Q: What chemical problem does this site on the target, a phage related protein from Pseudomonadota, pose?

A: It mixes an exposed strand, whose backbone offers hydrogen bonds, with tryptophans and acidic side chains. A binder must pair with the strand and cover nonpolar surface while satisfying the polar groups it buries. All structures and binding effects here are computed, not measured.

Q: The target sequence is: MQNTILALDLGTTTGWALMTRDGSITSGTESFKPHRFEGGGMRFLRFKRWLTEIKQTSDGIDAVYFEEVRRHLGVDAAHAYGGFMAQLTAWCEHHQIPYQGVPVGTIKKHATGKGNASKGEMIAAAKARGHLPADDNEADALALLHYALRLQEV

The starting minibinder is: RLSTAFRILLLYLRRAAAPPASGDDDTSRVRTETPVKDPDGDPEVEEFDLEIKRRGKRRRIKLKRRRRGSDDEEEIEVDVDDDD

Structure prediction before any mutation:
Amino acid sequence: MQNTILALDLGTTTGWALMTRDGSITSGTESFKPHRFEGGGMRFLRFKRWLTEIKQTSDGIDAVYFEEVRRHLGVDAAHAYGGFMAQLTAWCEHHQIPYQGVPVGTIKKHATGKGNASKGEMIAAAKARGHLPADDNEADALALLHYALRLQEV
Amino acid sequence: RLSTAFRILLLYLRRAAAPPASGDDDTSRVRTETPVKDPDGDPEVEEFDLEIKRRGKRRRIKLKRRRRGSDDEEEIEVDVDDDD
């Protein structure tokens, strides 16, 4: 029986990948963009609701991994990422789910051999593993999942 | 009992059937990859690719099923209008 592992590339558009107990991999992207006339905090409420739906549908999550980003294009991106990270880690603490941030360079080096891999190289790495990611967000989440699966090996 | 991967597909299909909360355009995509054991041959992977596009009151739901390494591919596309 496989552990249920969730890998996240956090943001208003979050890339995600999930290993399920039957050995299936499910992946995608989810938008938490606030609706017109909503406050910006609604994206975080939608994110937490989504996490809970995934947990319930999966009959629990054994571990969560997220891409740890230290450099951002601007202050707004840094604040958004920080908000999603805070919500995720608080949610994990509440549900007593182990979690770990993984540096972007570590994920890229594991996936491609290069710590500074491009968007196209990350997509190509996912394809080489047999995946068909729709975009770089999904590709990054899949790469993180495979890194996390390696950490779980005995 | 239904697999977790299939239950997640059902979650997204159920969300697509519900009326949109805001009417904002949106795209959701979920892909599953399930190993299929074949005692007589090479391992295969069954793939489902679900795409839901929202535009106002209209939704397009596209579900594609494929076995990797095979020409066997099926696709269903449905347009849903809340005015129906």

How do they meet?

A: The binder's first strand pairs with the target's strand at Ile25 and Ser27, while its first helix lies across the target's Trp16, Glu53 and Thr57. Substitutions are always in the binder, and each step is compared with the reference, the best design so far.

Q: The binder's Glu33 pairs with the target's Ile25 backbone and hydrogen-bonds to His131; its Glu47 grazes the target's Gly130 and Leu132. What does E33N/E47D do to the strength of the complex?

A: It is predicted to weaken it greatly, leaving no reliable pose. Both side chains shorten, and Asn33 may fall short of His131, though neither substitution is isolated.

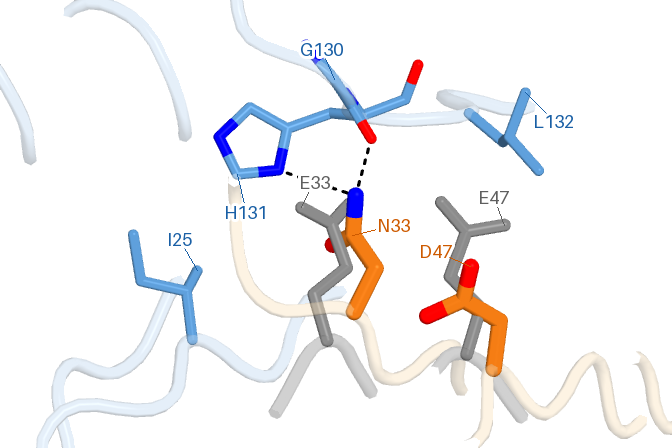
E33N/E47D near the target's Ile25, Gly130, His131 and Leu132, with old side chains gray, new ones orange and target residues blue. Dashes in these pictures mark polar contacts in a single prediction; the discussion ignores those that don't recur across predictions.

Q: Leu11 rests against the target's Glu53, and Arg29 against its Ala134. Briefly: L11M/R29L and binding?

A: Predicted binding is badly impaired. Met11 keeps Glu53 and adds the target's Ile54, but Leu29 only brushes Ala134 and the strand. Losing arginine's reach or charge may outweigh the added packing.

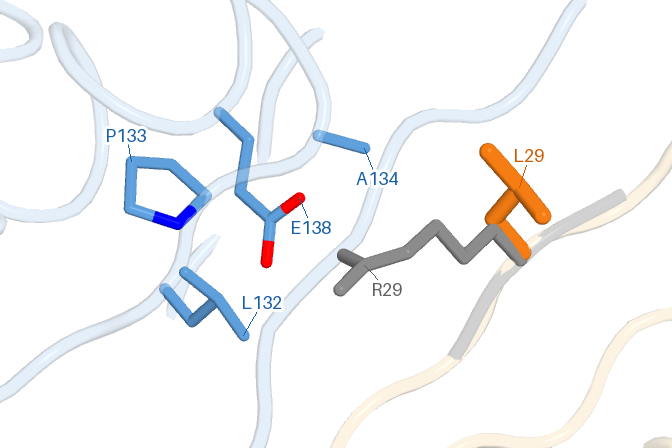
R29L beside the target's Leu132, Ala134 and Glu138.

Q: Arg1 forms a salt bridge with the target's Asp59; Arg31 pairs with its Ser27 backbone and lies against Leu132. Can I order R1N/R31Q without worrying about losing binding?

A: No, predicted binding drops sharply. Gln31 keeps those contacts and adds hydrogen bonds to the target's Leu132 backbone and Glu138, and the binder's Ile8 gains the target's Leu18. However, Asn1 holds nothing steadily, and the binder's Asp24 releases the target's Arg36. Removing two positive charges near acidic residues may be the cost.

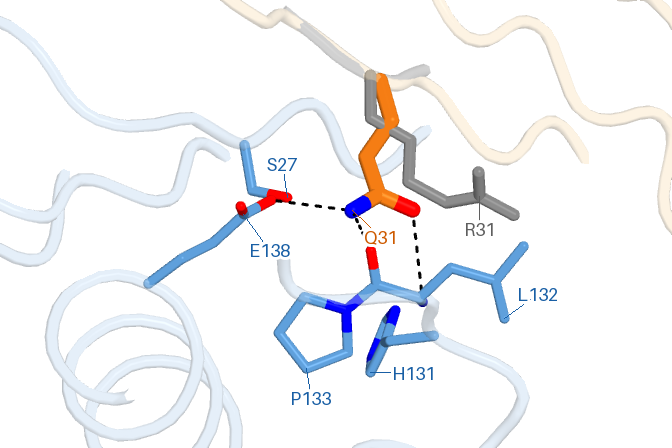
R31Q with the target's Ser27, Leu132 and Glu138.

Q: Tyr12 packs against the target's Trp16 and hydrogen-bonds to its Glu30 and Trp50, while Glu33 pairs with its Ile25. Is this binder improved by Y12F/E33P?

A: It appears not; predicted binding is far worse, with no dependable pose. Phenylalanine lacks the hydroxyl, and proline lacks the backbone NH used in strand pairing. Either could explain it.

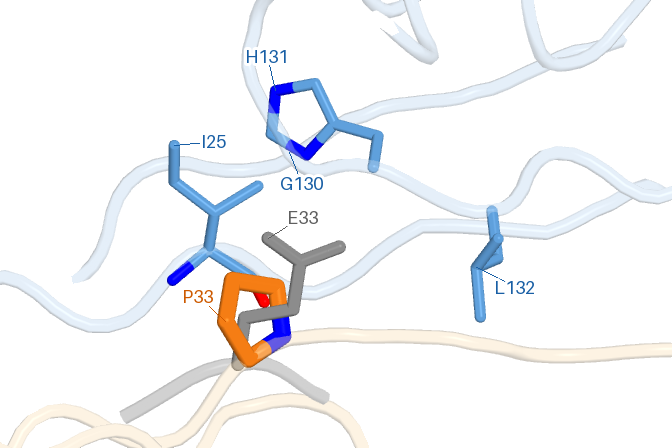
E33P, laid onto the reference pose, by the target's Ile25 and His131.

Q: Arg29 and Arg31 lie against the target's Ala134 and Leu132, respectively. What does R29H/R31F do to the complex?

A: It greatly weakens it in the prediction, and placement becomes uncertain. Rigid rings may fit poorly where flexible, charged chains lay.

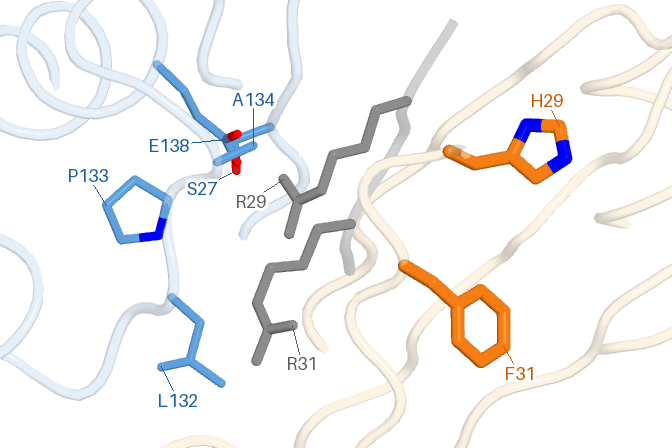
R29H/R31F, overlaid on the reference pose, near the target's Ser27, Leu132 and Ala134.

Q: Arg1 bridges to the target's Asp59, and Asp24 hydrogen-bonds to its Arg36 backbone. Briefly: R1K/D24S and binding?

A: No notable effect is predicted, so the starting design remains the reference. Lys1 finds no steady partner, Ser24 skims the target's His35, and the binder's Ser22 stops packing there. Both original bonds seem dispensable, which shifts suspicion for R1N/R31Q toward Gln31 or the overall loss of charge.

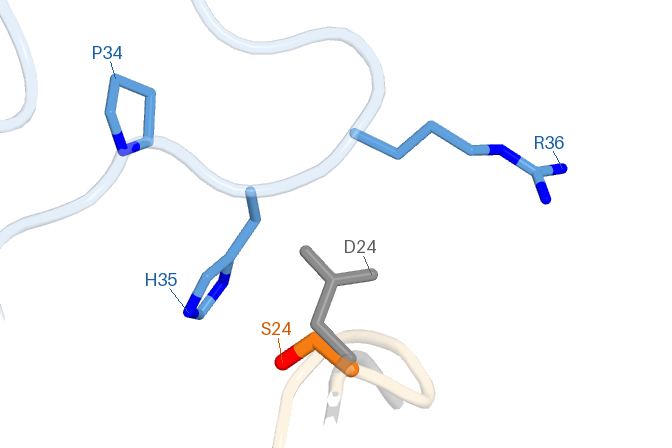
D24S beside the target's Pro34, His35 and Arg36.

Q: Ala21 grazes the target's His35, and Arg66 its Leu132. Can I order A21P/R66Q without losing binding?

A: No, a large drop is predicted, without a trustworthy pose. Such slight contacts do not explain it; proline might distort the binder's loop.

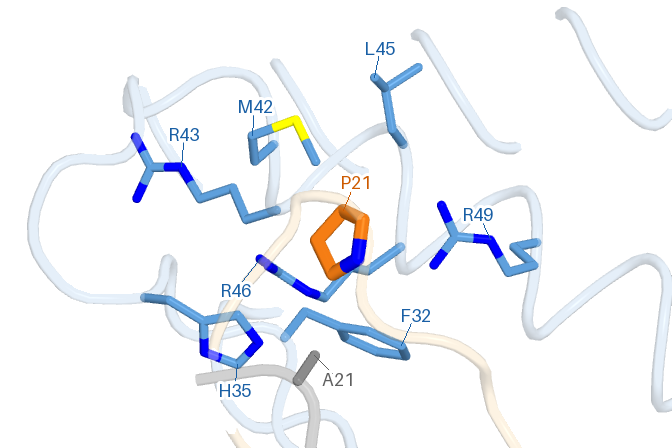
A21P, laid onto the reference pose, near the target's Phe32, His35 and Arg46.

Q: Arg29 touches the target's Ala134, and Glu33 its Ile25 and His131. Is the binder improved by R29I/E33G?

A: It appears not; modelled binding worsens greatly and no clear pose emerges. Glycine offers His131 no side chain and may loosen the strand, while isoleucine removes a charge.

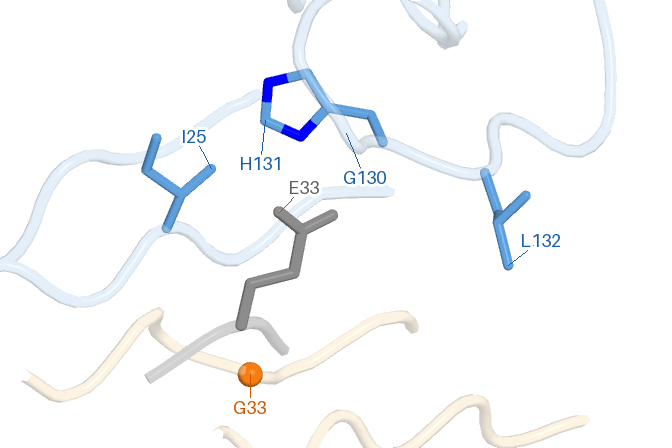
E33G, overlaid on the reference pose, by the target's Ile25 and His131.

Q: Arg31 and Glu33 supply the backbone pairing with the target's Ser27 and Ile25. What does R31F/E33V do to the complex?

A: Predicted binding is much weaker, with no settled pose. Phenylalanine and valine generally suit strands, so the original side chains probably matter beyond supporting the backbone.

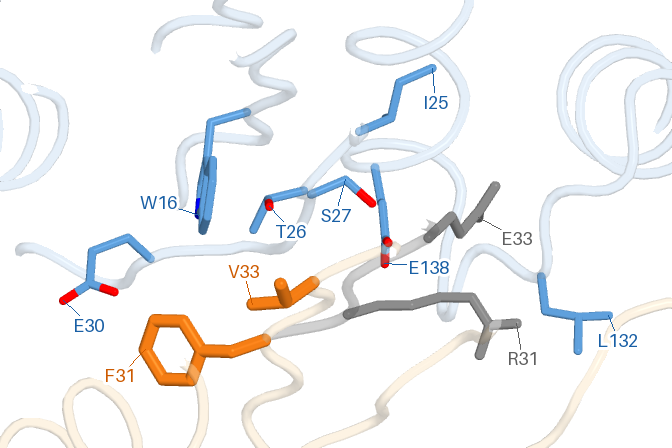
R31F/E33V, laid onto the reference pose, with the target's Ile25, Ser27 and Leu132.

Q: Leu11 meets the target's Glu53, and Arg31 its Ser27 and Leu132. Briefly: L11F/R31E and binding?

A: It is severely impaired in the model, and the pose is unreliable. Glu31 could be repelled by the target's Glu138, or Phe11 could crowd the target's helix.

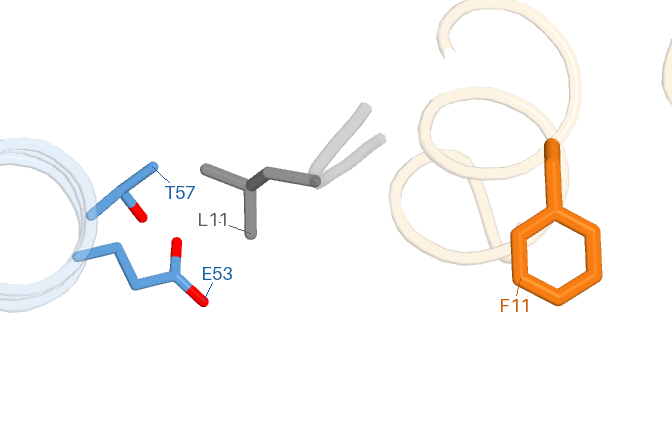
L11F, overlaid on the reference pose, beside the target's Glu53 and Thr57.

Q: With Leu11 on the target's Glu53 and Glu33 bonded to its His131, can I safely order L11F/E33D?

A: No, binding is expected to fall steeply, and no convincing pose results. Aspartate keeps the charge but loses reach, although Phe11 could equally be responsible.

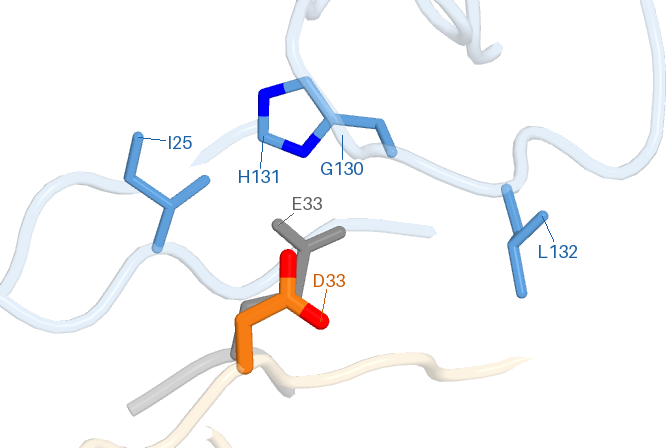
E33D near the target's Ile25, Gly130 and His131.

Q: Leu11 and Arg29 pack against the target's Glu53 and Ala134. Is the binder improved by L11E/R29I?

A: It appears not; predicted binding is much worse and placement uncertain. Glu11 would put like charges together at Glu53, and position 29 again loses its arginine.

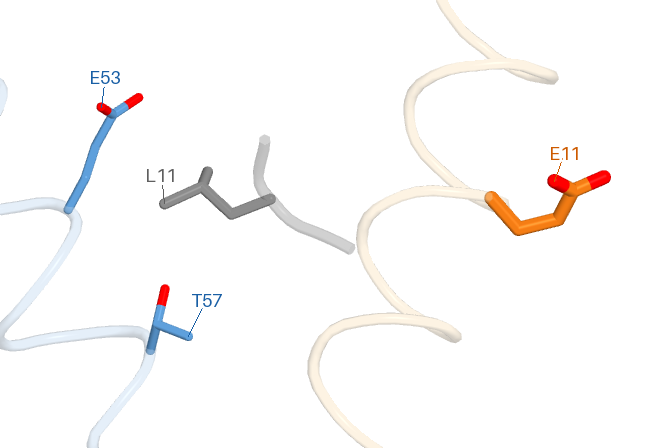
L11E, laid onto the reference pose, facing the target's Glu53 and Thr57.

Q: Tyr12 engages the target's Trp16, Glu30 and Trp50, and Thr34 hydrogen-bonds to its Ser24. What does Y12W/T34N do to the complex?

A: It is predicted to weaken it greatly, with no reliable pose. Tryptophan is bulkier and cannot reproduce the hydroxyl's bonds; asparagine may also suit the strand less well.

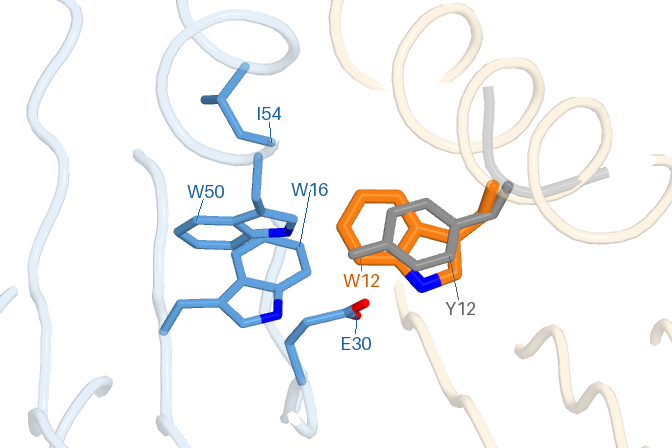
Y12W among the target's Trp16, Glu30, Trp50 and Ile54.

Q: Asp24 bonds to the target's Arg36 backbone, and Glu33 to its Ile25 and His131. Briefly: D24S/E33D and binding?

A: Computed binding suffers badly, and the pose is unresolved. D24S was tolerated alongside R1K, so Asp33 is the likelier cause, suggesting that glutamate's length matters.

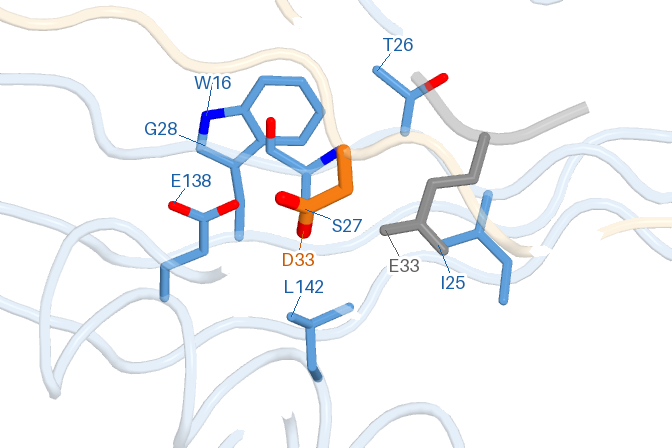
E33D, overlaid on the reference pose, near the target's Ile25, Thr26 and Ser27.

Q: Thr4 packs against the target's Thr20 and Ser58, while Ser28 has no steady partner. Can I order T4A/S28T without losing binding?

A: Yes, binding is predicted to improve, and this becomes the reference. Ala4 keeps both contacts, and Thr28 still has none that persist. At the target's Thr26, the binder's Thr32 trades packing for a hydrogen bond and its Ile8 loses contact; its Asp24 also releases the target's Arg36. Alanine favors helices and threonine strands, so either might steady the binder's fold.

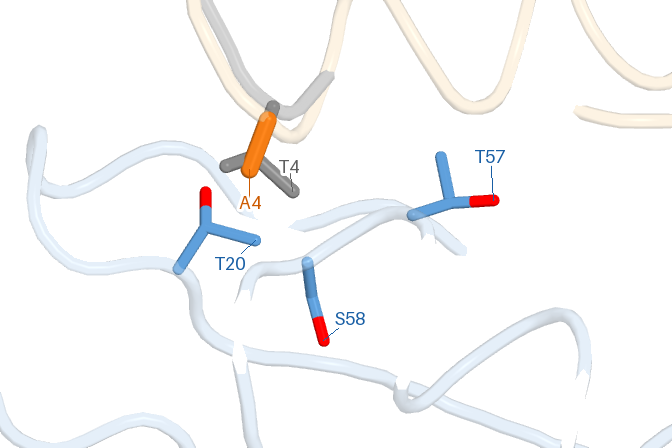
T4A beside the target's Thr20, Thr57 and Ser58.

Q: In this reference, Thr32 hydrogen-bonds to the target's Thr26, and Thr34 to its Ser24. Is the binder improved by T32S/T34V?

A: It appears so; predicted binding improves, and both substitutions carry forward. Ser32 keeps the hydrogen bond and also packs against Thr26. Val34 loses its bond, only brushing the target's Asp22 and Ser24, while the binder's Pro35 gains packing on Ser24. The strands may sit more snugly, but the credit cannot be divided.

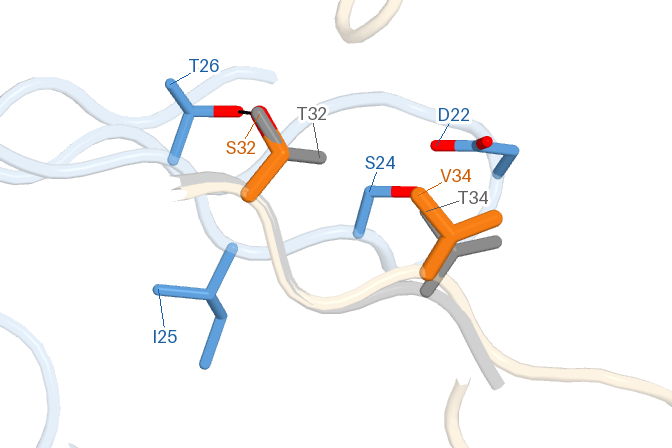
T32S/T34V along the target's Asp22, Ser24, Ile25 and Thr26.

Q: Ala5 grazes the target's Thr20, Ser24 and Thr26; Arg68 packs against its Gly130 and hydrogen-bonds to that backbone. What does A5R/R68T do to the complex?

A: It greatly weakens predicted binding and leaves no dependable pose, so the reference stands. Arg5 may be too large for its space, and Thr68 too short to reach Gly130.

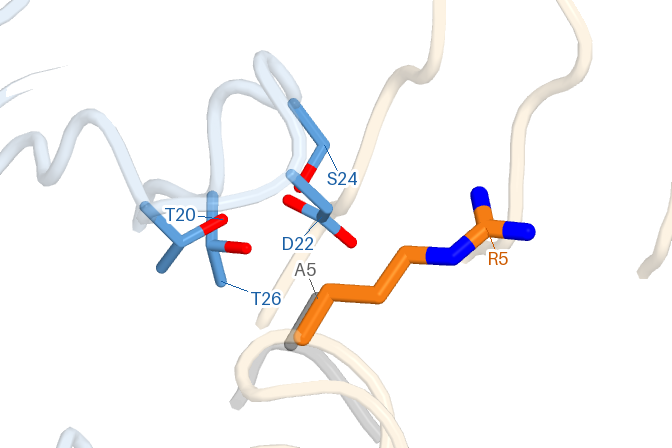
A5R near the target's Thr20, Asp22, Ser24 and Thr26.

Q: Which design is best overall?

A: The one carrying T4A/S28T/T32S/T34V, with a confidently modelled interface and far better predicted binding than the start: RLSAAFRILLLYLRRAAAPPASGDDDTTRVRSEVPVKDPDGDPEVEEFDLEIKRRGKRRRIKLKRRRRGSDDEEEIEVDVDDDD

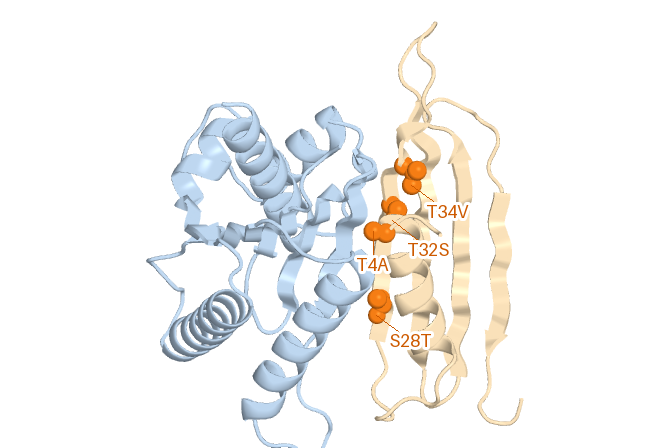
The final complex, with the target pale blue, the binder pale orange and side chains differing from the start as orange spheres.

Q: What does this target want from a binder?

A: The predictions favor a strand paired with the target's Ser27 and Ile25 through the binder's Arg31 and Glu33. Long, charged side chains suit this stretch: glutamate reaching the target's His131, and arginines at 29, 31 and 68 lying on its Ala134, Leu132 and Gly130. A small hydroxyl at 32 suits the target's Thr26, while 34 can be nonpolar.

On the binder's helix, they favor Tyr12 for its ring and hydroxyl, leucine at 11, and small residues at 4 and 5. Its Arg7 and Arg15 keep salt bridges to the target's Asp59 and Glu30, though neither was varied.

They disfavor shortening Glu33, replacing the strand's arginines, proline at 21 or 33, and acids or rings at 11 and 31. Because substitutions came in pairs, each single-position preference remains an inference.